Notebook: nanobody designs against an oomycete diphosphoinositol-polyphosphate diphosphatase

Target, diphosphoinositol-polyphosphate diphosphatase from Oomycota, possibly one domain of it: MSSYEKTLIPPLNFSMVDAGVYRSGYPNKKNHSFLRQLGLRSILYLCHQPLRADNLLFFQENGIQIFHCPIDGNKEPFIGIDPEAMAGALRHLLDPSNHPILVHCTKGTHRTGCVIGCYRKIQYWSLTSIIDEYCRFAGPRMRLLDQQFIEFFS
Starting binder, a nanobody: QVQLQESGGGLVQAGGSLRLSCAASGRTSSLDVIGWFRQAPGKEREFVTAITLGDGSTNYADSVKGRFTISRDNAKNTAYLQMNSLKPEDTAVYYCAGFSYRIGGPTRPTVYWGQGTQVTVSS

Here is the predicted structure of the unmutated complex.
Amino acid sequence: MSSYEKTLIPPLNFSMVDAGVYRSGYPNKKNHSFLRQLGLRSILYLCHQPLRADNLLFFQENGIQIFHCPIDGNKEPFIGIDPEAMAGALRHLLDPSNHPILVHCTKGTHRTGCVIGCYRKIQYWSLTSIIDEYCRFAGPRMRLLDQQFIEFFS
Amino acid sequence: QVQLQESGGGLVQAGGSLRLSCAASGRTSSLDVIGWFRQAPGKEREFVTAITLGDGSTNYADSVKGRFTISRDNAKNTAYLQMNSLKPEDTAVYYCAGFSYRIGGPTRPTVYWGQGTQVTVSS
């Protein structure tokens, strides 16, 4: 009580992508004080599961827009990312009126990594730099299909 | 356009049980989530539990796991909160909340609140 300073705990795998563009895994209540400090205008949520009520309330009370754009992960042997779903998500991410924006999924690695990878491609980053960024977050769980999706995305 | 009415609050001794109800009326087909929040005097409102109406999935604050259970009766448009093993620290005004949002649709959820029902747990 006496020396209380709100502990600012970022969500799993949180990082700044660009000024006003952030990425992470799924936030929980302990992250809300940190997220409030970002001044978010919107979030881009990539999972099929509905947002949980505590996050829904947090976003609503803070005037944060919710772009819920489900994307299937690239999972062997039979699920791949729909390019039209990716394009839809990227339209929200690329719109500066939505910034500051947080892109998130469950862990902030694969689906988030593919969205950010395609974003970097639009920014004309080299494939090597894009894959390095993707692998920094995915680590030993990096997926060849994610890398291929990013490489061939147009 | 959605109204929520809580009932079932009251005074109960520690260790006791209480069941709260949240009856929804109006355009209830627009609700996607029903949940419970509580606020004790001088404290911030805190999340208790919620149920997603489409798939029935639930989540609970750590402080109530194993003691509280949320359920629903879709035919009656009513959500229930069964509170067991009540403690004095559960004393609060309990608010039902309803949430309306659509995947791929409107960017801002609508939140509906009930008026609250007092739960007082005496030692």

Residues were numbered sequentially along each chain. The site on the target combined a helical face (A53, D54, L56, L57, Q60), a strand (Q65, I66, F67, H68) and nearby loops (P50 to R52, G63, P70). It was largely greasy, with polar groups and exposed backbone at its edges. In the starting pose, the binder's CDR3 covered most of it: F99 sat against A53, L56 and L57, Y101 against L51 and L56, and T107 along the strand at I66. Framework residues F37, F47 and W113 added contacts on the helix, and R45 formed a salt bridge with target E61.

All structures and binding outcomes here were computed from predicted interfaces; none has been measured.

1. Step 1 made three CDR3 replacements in the starting design: F to H at position 99, Y to R at 101 and R to Y at 108. F99 had packed on target A53, L56 and L57, and Y101 on L51 and L56. R108 had packed on Q65, its side chain hydrogen-bonded to the backbone of G63. The trio was predicted to bind far worse, and the starting design was kept. No reliable pose emerged, so there were no new contacts to read. Polar H and charged R probably suited the greasy helix poorly, but the three effects could not be separated.

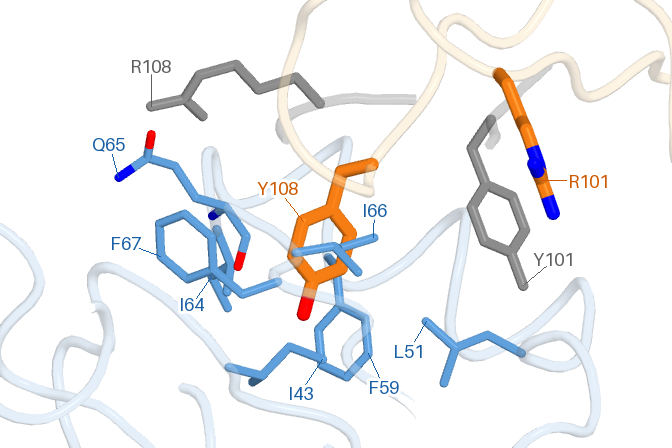
Y to R at position 101 and R to Y at 108, laid onto the earlier pose, with the old side chains gray, the new ones orange and target residues including L51, I64 and Q65 blue. Here and below, any dashes link polar atoms that lie close in one sampled model; only those that persist from model to model count as bonds in the text.

2. Step 2 replaced N with Q at position 59 in CDR2, F with W at 99 and G with Y at 104. N59 had packed on target R52, F99 on A53, L56 and L57, while G104 only grazed H68. Predicted affinity was far lower, and the starting design stayed in place. Again the model gave no trustworthy pose. The larger side chains at 99 and 104 may have been too bulky, though nothing here isolated either one.

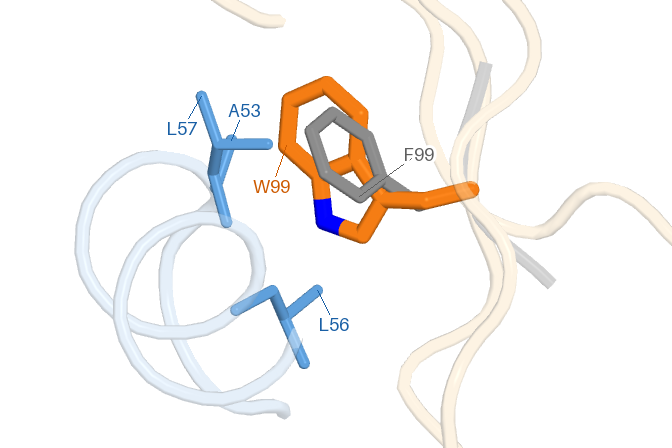
F to W at position 99, laid onto the earlier pose, beside target residues A53, L56 and L57.

3. Step 3 was a single replacement, T to F at position 107 in CDR3. T107 had packed on target I66 and F67, hydrogen-bonded to Q65 and paired backbone to backbone with I66. The change ranked better and became the best design so far. F107 kept the backbone pairing and its packing on I66 but gave up the bond to Q65. Nearby, P106 now packed on Q65 and F67, and P109 on L56. A likely reason is that a large aromatic side chain suits greasy I66 better than small, partly polar T.

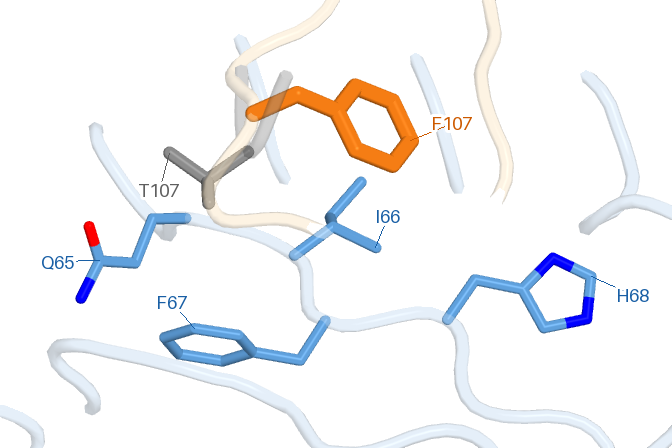
T to F at position 107, beside target residues Q65, I66, F67 and H68.

4. Step 4 replaced T with N at position 52 in CDR2. T52 had made only light contact with target P50. The prediction was essentially unchanged, so the replacement was not carried forward. N52 touched P50 just as lightly, which probably explains why the swap mattered so little.

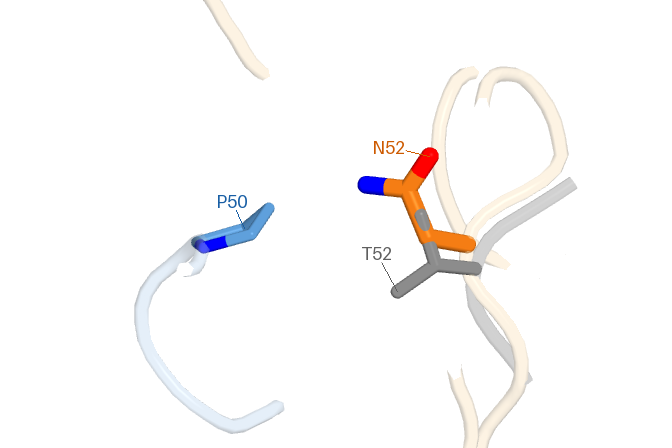
T to N at position 52, beside target residue P50.

5. Step 5 combined T to G at position 52, Y to F at 101 and F to T at 107. In the best design so far, Y101 packed on target P50, L51, L56 and H68, and its side chain hydrogen-bonded to the backbone of L51 and to H68. F107 packed on I66 and paired with its backbone. Together the replacements were expected to hurt binding badly, and they were dropped. F101 kept only L56, and T107 only the backbone pairing; V33 moved onto P50. Losing the hydroxyl at 101 and the aromatic ring at 107 probably both cost something, in unknown shares.

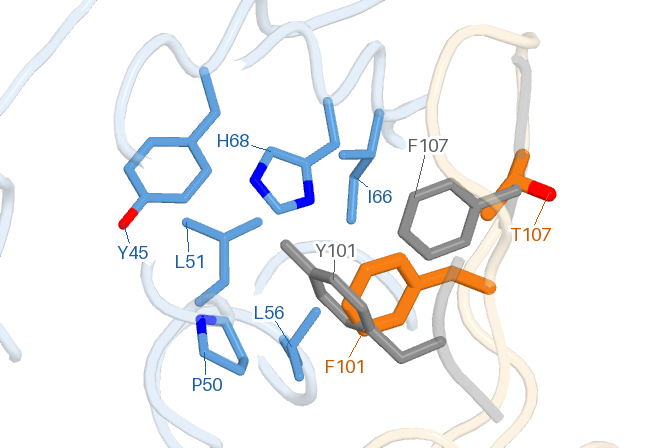
Y to F at position 101 and F to T at 107, beside target residues including P50, L51, L56, I66 and H68.

6. Step 6 replaced P with A at position 106, F with E at 107 and R with Y at 108. P106 had packed on target Q65 and F67, F107 on I66 with its backbone pairing, and R108 on Q65 with its bond to the G63 backbone. This combination ranked far worse, leaving the step 3 design as the best. A106 held only F67, and E107 lost the pairing and merely brushed Q65 and I66. Y108, by contrast, packed on G63, I64 and Q65. Charged E beside greasy I66 is a plausible culprit, but it was not tested alone.

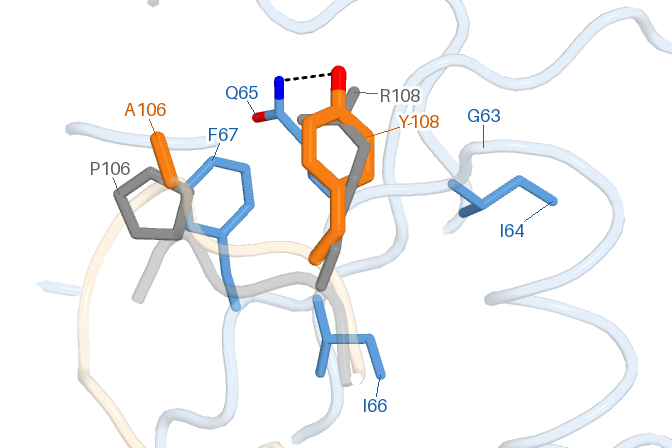
P to A at position 106 and R to Y at 108, beside target residues G63, I64, Q65, I66 and F67.

7. Step 7 tested Y to F at position 101, R to K at 102 and R to K at 108. Y101 had its packing and two side-chain hydrogen bonds, R102 lightly touched target H68, and R108 packed on Q65 and bonded to the G63 backbone. A plain predicted loss followed, and the best design so far did not change. F101 packed on P50 and L56 without either bond, K102 still grazed H68, and K108 kept Q65 but not the bond to G63. The missing hydrogen bonds probably contributed, though the shares stayed unresolved.

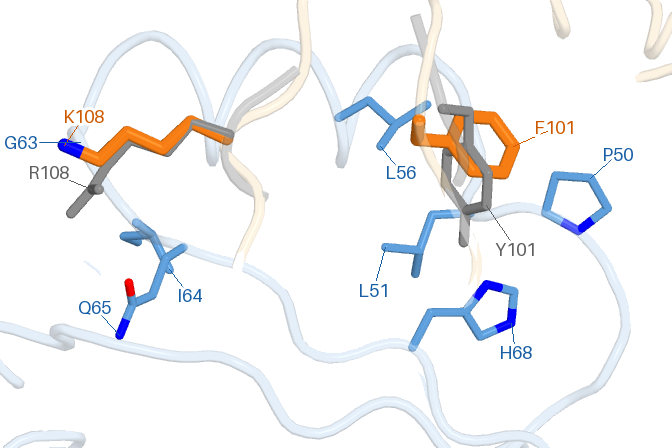
Y to F at position 101 and R to K at 108, beside target residues including P50, L51, L56, G63, Q65 and H68.

8. Step 8 made three replacements: F to Y at position 99, G to R at 104 and F to Y at 107. F99 had packed on target A53, L56 and L57, G104 had paired its backbone with H68, and F107 had packed on and paired with I66. The set was predicted to bind far worse and was set aside. No dependable pose was returned. Both F to Y changes put a polar hydroxyl near greasy residues, which may have hurt, but no single change could be blamed.

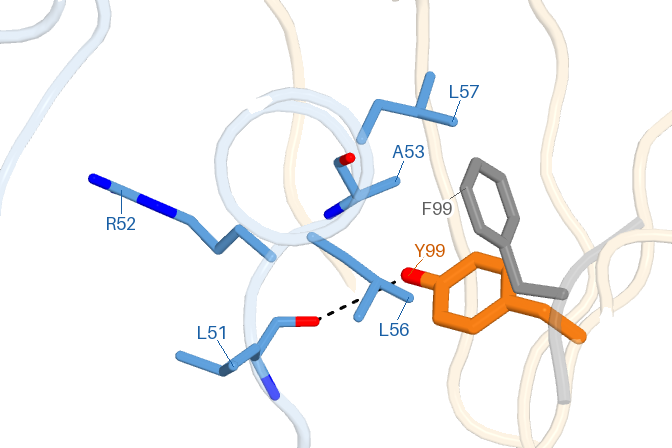
F to Y at position 99, laid onto the earlier pose, beside target residues L51, R52, A53, L56 and L57.

9. Step 9 replaced V with I at position 33 in CDR1. V33 had no lasting contact with the target. The result was a predicted gain, and I33 joined F107 in the best design so far. The new side chain lightly touched P50, L51 and L56. I is slightly larger than V and equally greasy, so it probably filled a little more space there.

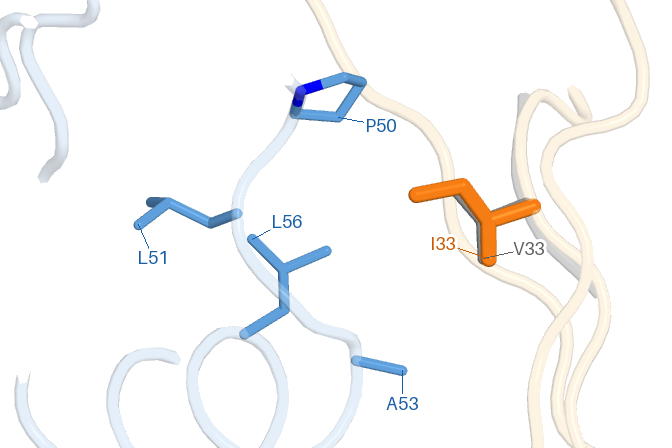
V to I at position 33, beside target residues P50, L51, A53 and L56.

10. Step 10 replaced Y with P at position 101. Y101 had packed on target P50, L51, L56 and H68, with side-chain bonds to the L51 backbone and to H68. On its own, this change ranked worse and was rejected. P101 packed only on L56, although P109 gained F59. P is smaller and has no hydroxyl, so it could replace neither the reach nor the bonds of Y.

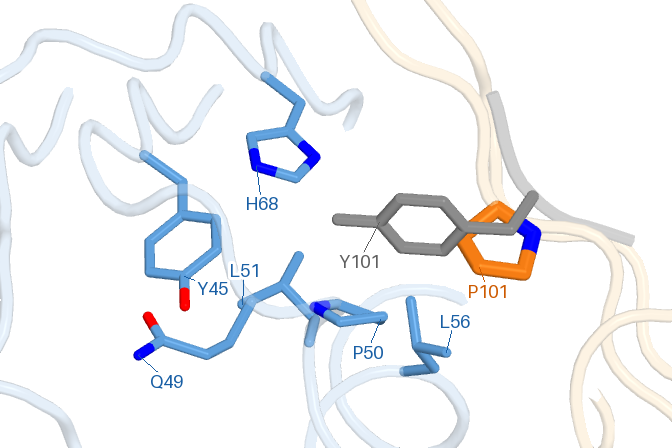
Y to P at position 101, beside target residues including Q49, P50, L51, L56 and H68.

11. Step 11 put V back in place of I at position 33 and replaced R with E at 102 and G with T at 104. I33 had touched target P50, L51 and L56 lightly, R102 had brushed H68, and G104 had paired with the H68 backbone. Predicted affinity dropped far below that of the best design so far, which was retained. V33 grazed A53 and L56, E102 and T104 held nothing steadily, and I103 lost P70. Step 9 had shown only a plain gain from I33, so undoing it probably does not explain the whole drop.

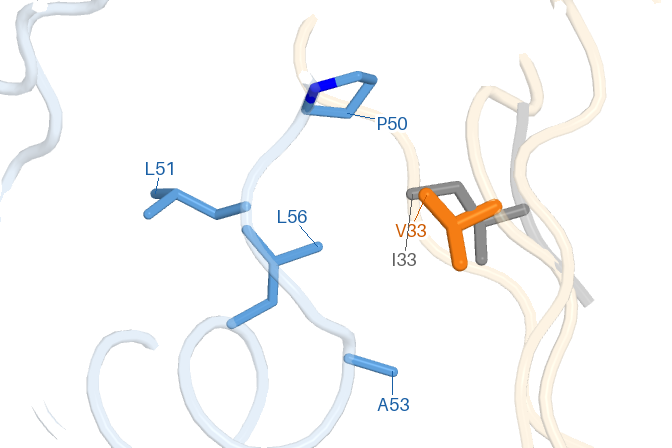
I to V at position 33, beside target residues P50, L51, A53 and L56.

12. Step 12 replaced F with L at position 107. F107 had packed on target I66 and paired with its backbone. The design was predicted to bind worse, so F107 stayed. L107 made the same listed contacts, so these do not explain the loss; the missing aromatic ring is one possible reason.

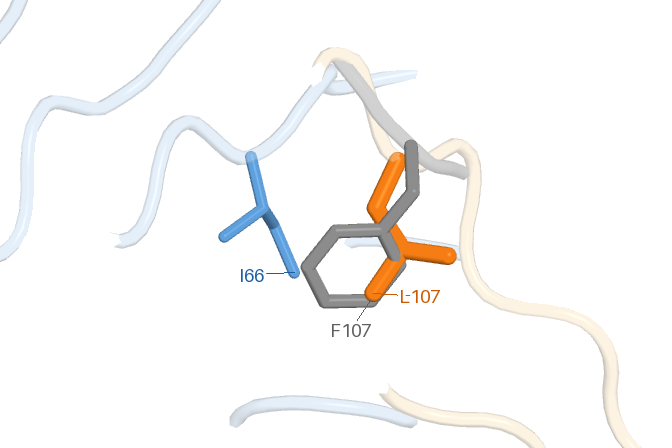
F to L at position 107, beside target residue I66.

13. Step 13 replaced P with V at position 106, where P106 had packed on target Q65 and F67. Predicted binding was about level, and P106 was kept for the time being. V106 packed on the same two residues. Around it, I103 shifted from P70 to P50, and G105 took up a backbone pairing with H68. Both side chains are compact and greasy, which fits the even result.

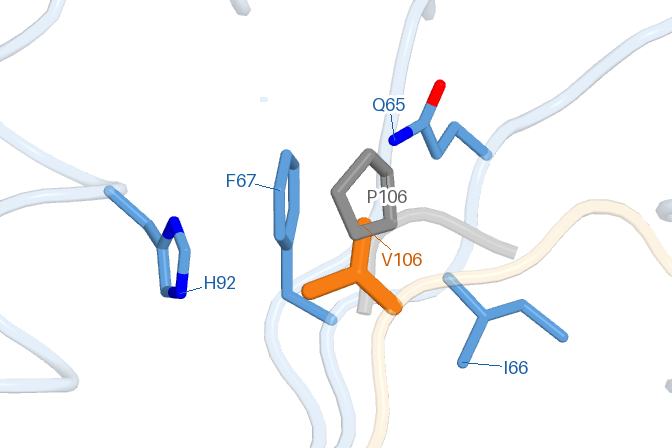
P to V at position 106, beside target residues Q65, I66, F67 and H92.

14. Step 14 joined G to R at position 104, P to V at 106 and R to Y at 108. G104 had paired with the target H68 backbone, P106 had packed on Q65 and F67, and R108 had packed on Q65 and bonded to the G63 backbone. The trio ranked better and became the best design so far. R104 packed on P70, V106 kept its contacts, and Y108 spread over G63, I64 and Q65. G105 paired with H68, I103 moved to P50, and P109 reached F59. Since V106 alone had made little difference, the gain probably came from R104, Y108 or the combination.

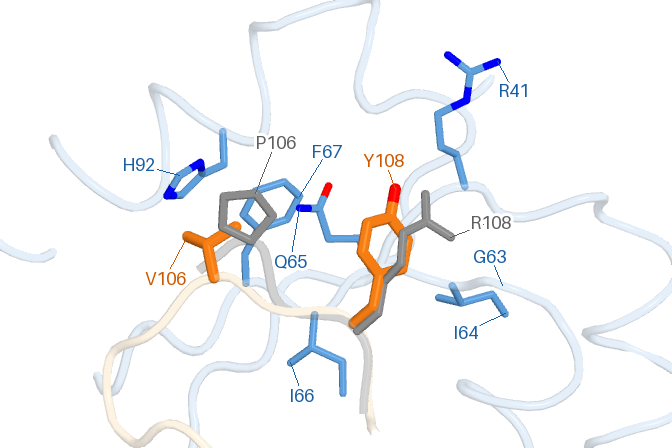
P to V at position 106 and R to Y at 108, beside target residues including G63, I64, Q65, I66 and F67.

15. Step 15 replaced V with Q at position 111, near the end of CDR3. V111 had packed on target L57 and Q60. This single change was expected to hurt severely, and V111 was retained. The predicted pose was no longer reliable, so no new contacts could be assigned. Polar Q was probably a poor match for greasy L57.

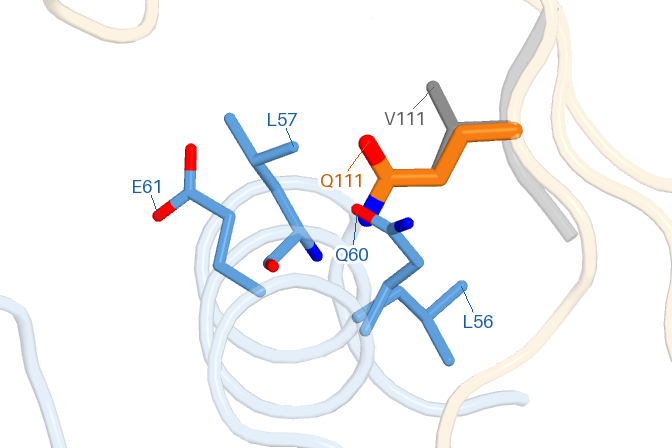
V to Q at position 111, laid onto the earlier pose, beside target residues L56, L57, Q60 and E61.

The overall best was the step 14 design, carrying I33, R104, V106, F107 and Y108. It ranked far better than the start. Its modelled framework also differed in its contacts: E44 formed salt bridges with target K6 and K29, while the original R45 to E61 bridge was absent.

Final binder: QVQLQESGGGLVQAGGSLRLSCAASGRTSSLDIIGWFRQAPGKEREFVTAITLGDGSTNYADSVKGRFTISRDNAKNTAYLQMNSLKPEDTAVYYCAGFSYRIRGVFYPTVYWGQGTQVTVSS

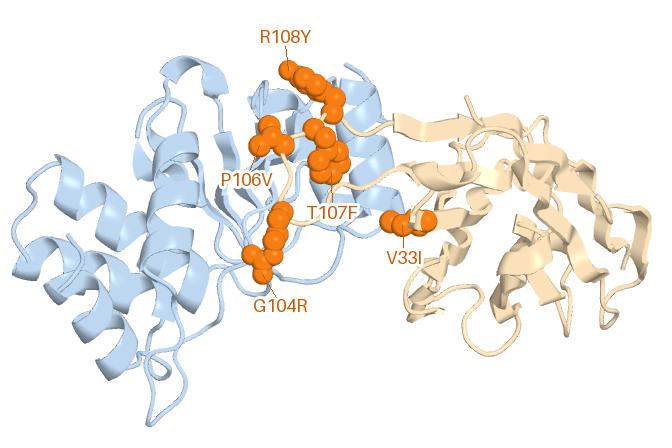
The whole final complex, with the target pale blue, the binder pale orange and the side chains that differ from the start shown as orange spheres.

What this target wants from a binder

The predictions favor a greasy CDR3 core against the helix. V111 is the clearest case, since Q alone was heavily penalized. F99 also looks worth keeping: H, W and Y all accompanied large losses, though always with other changes. At 101, they favor Y, which combines packing with hydrogen bonds to L51 and H68; P alone was worse, and F lost ground in both combinations.

Along the strand, F at 107 was favored over T and L in single tests, while E and Y appeared only in losing groups. Compact P or V served equally well at 106. Y at 108 looks promising beside G63, I64 and Q65, and R at 104 beside P70, but each also appeared in losing sets, so their value may depend on their neighbors. I at 33 offers a modest greasy addition. Position 52 tolerated N.

The predictions advise against polar or charged side chains facing L56, L57 or I66, and against giving up Y101's hydrogen bonds. The separate effects of changes at 59 and 102 remain unresolved.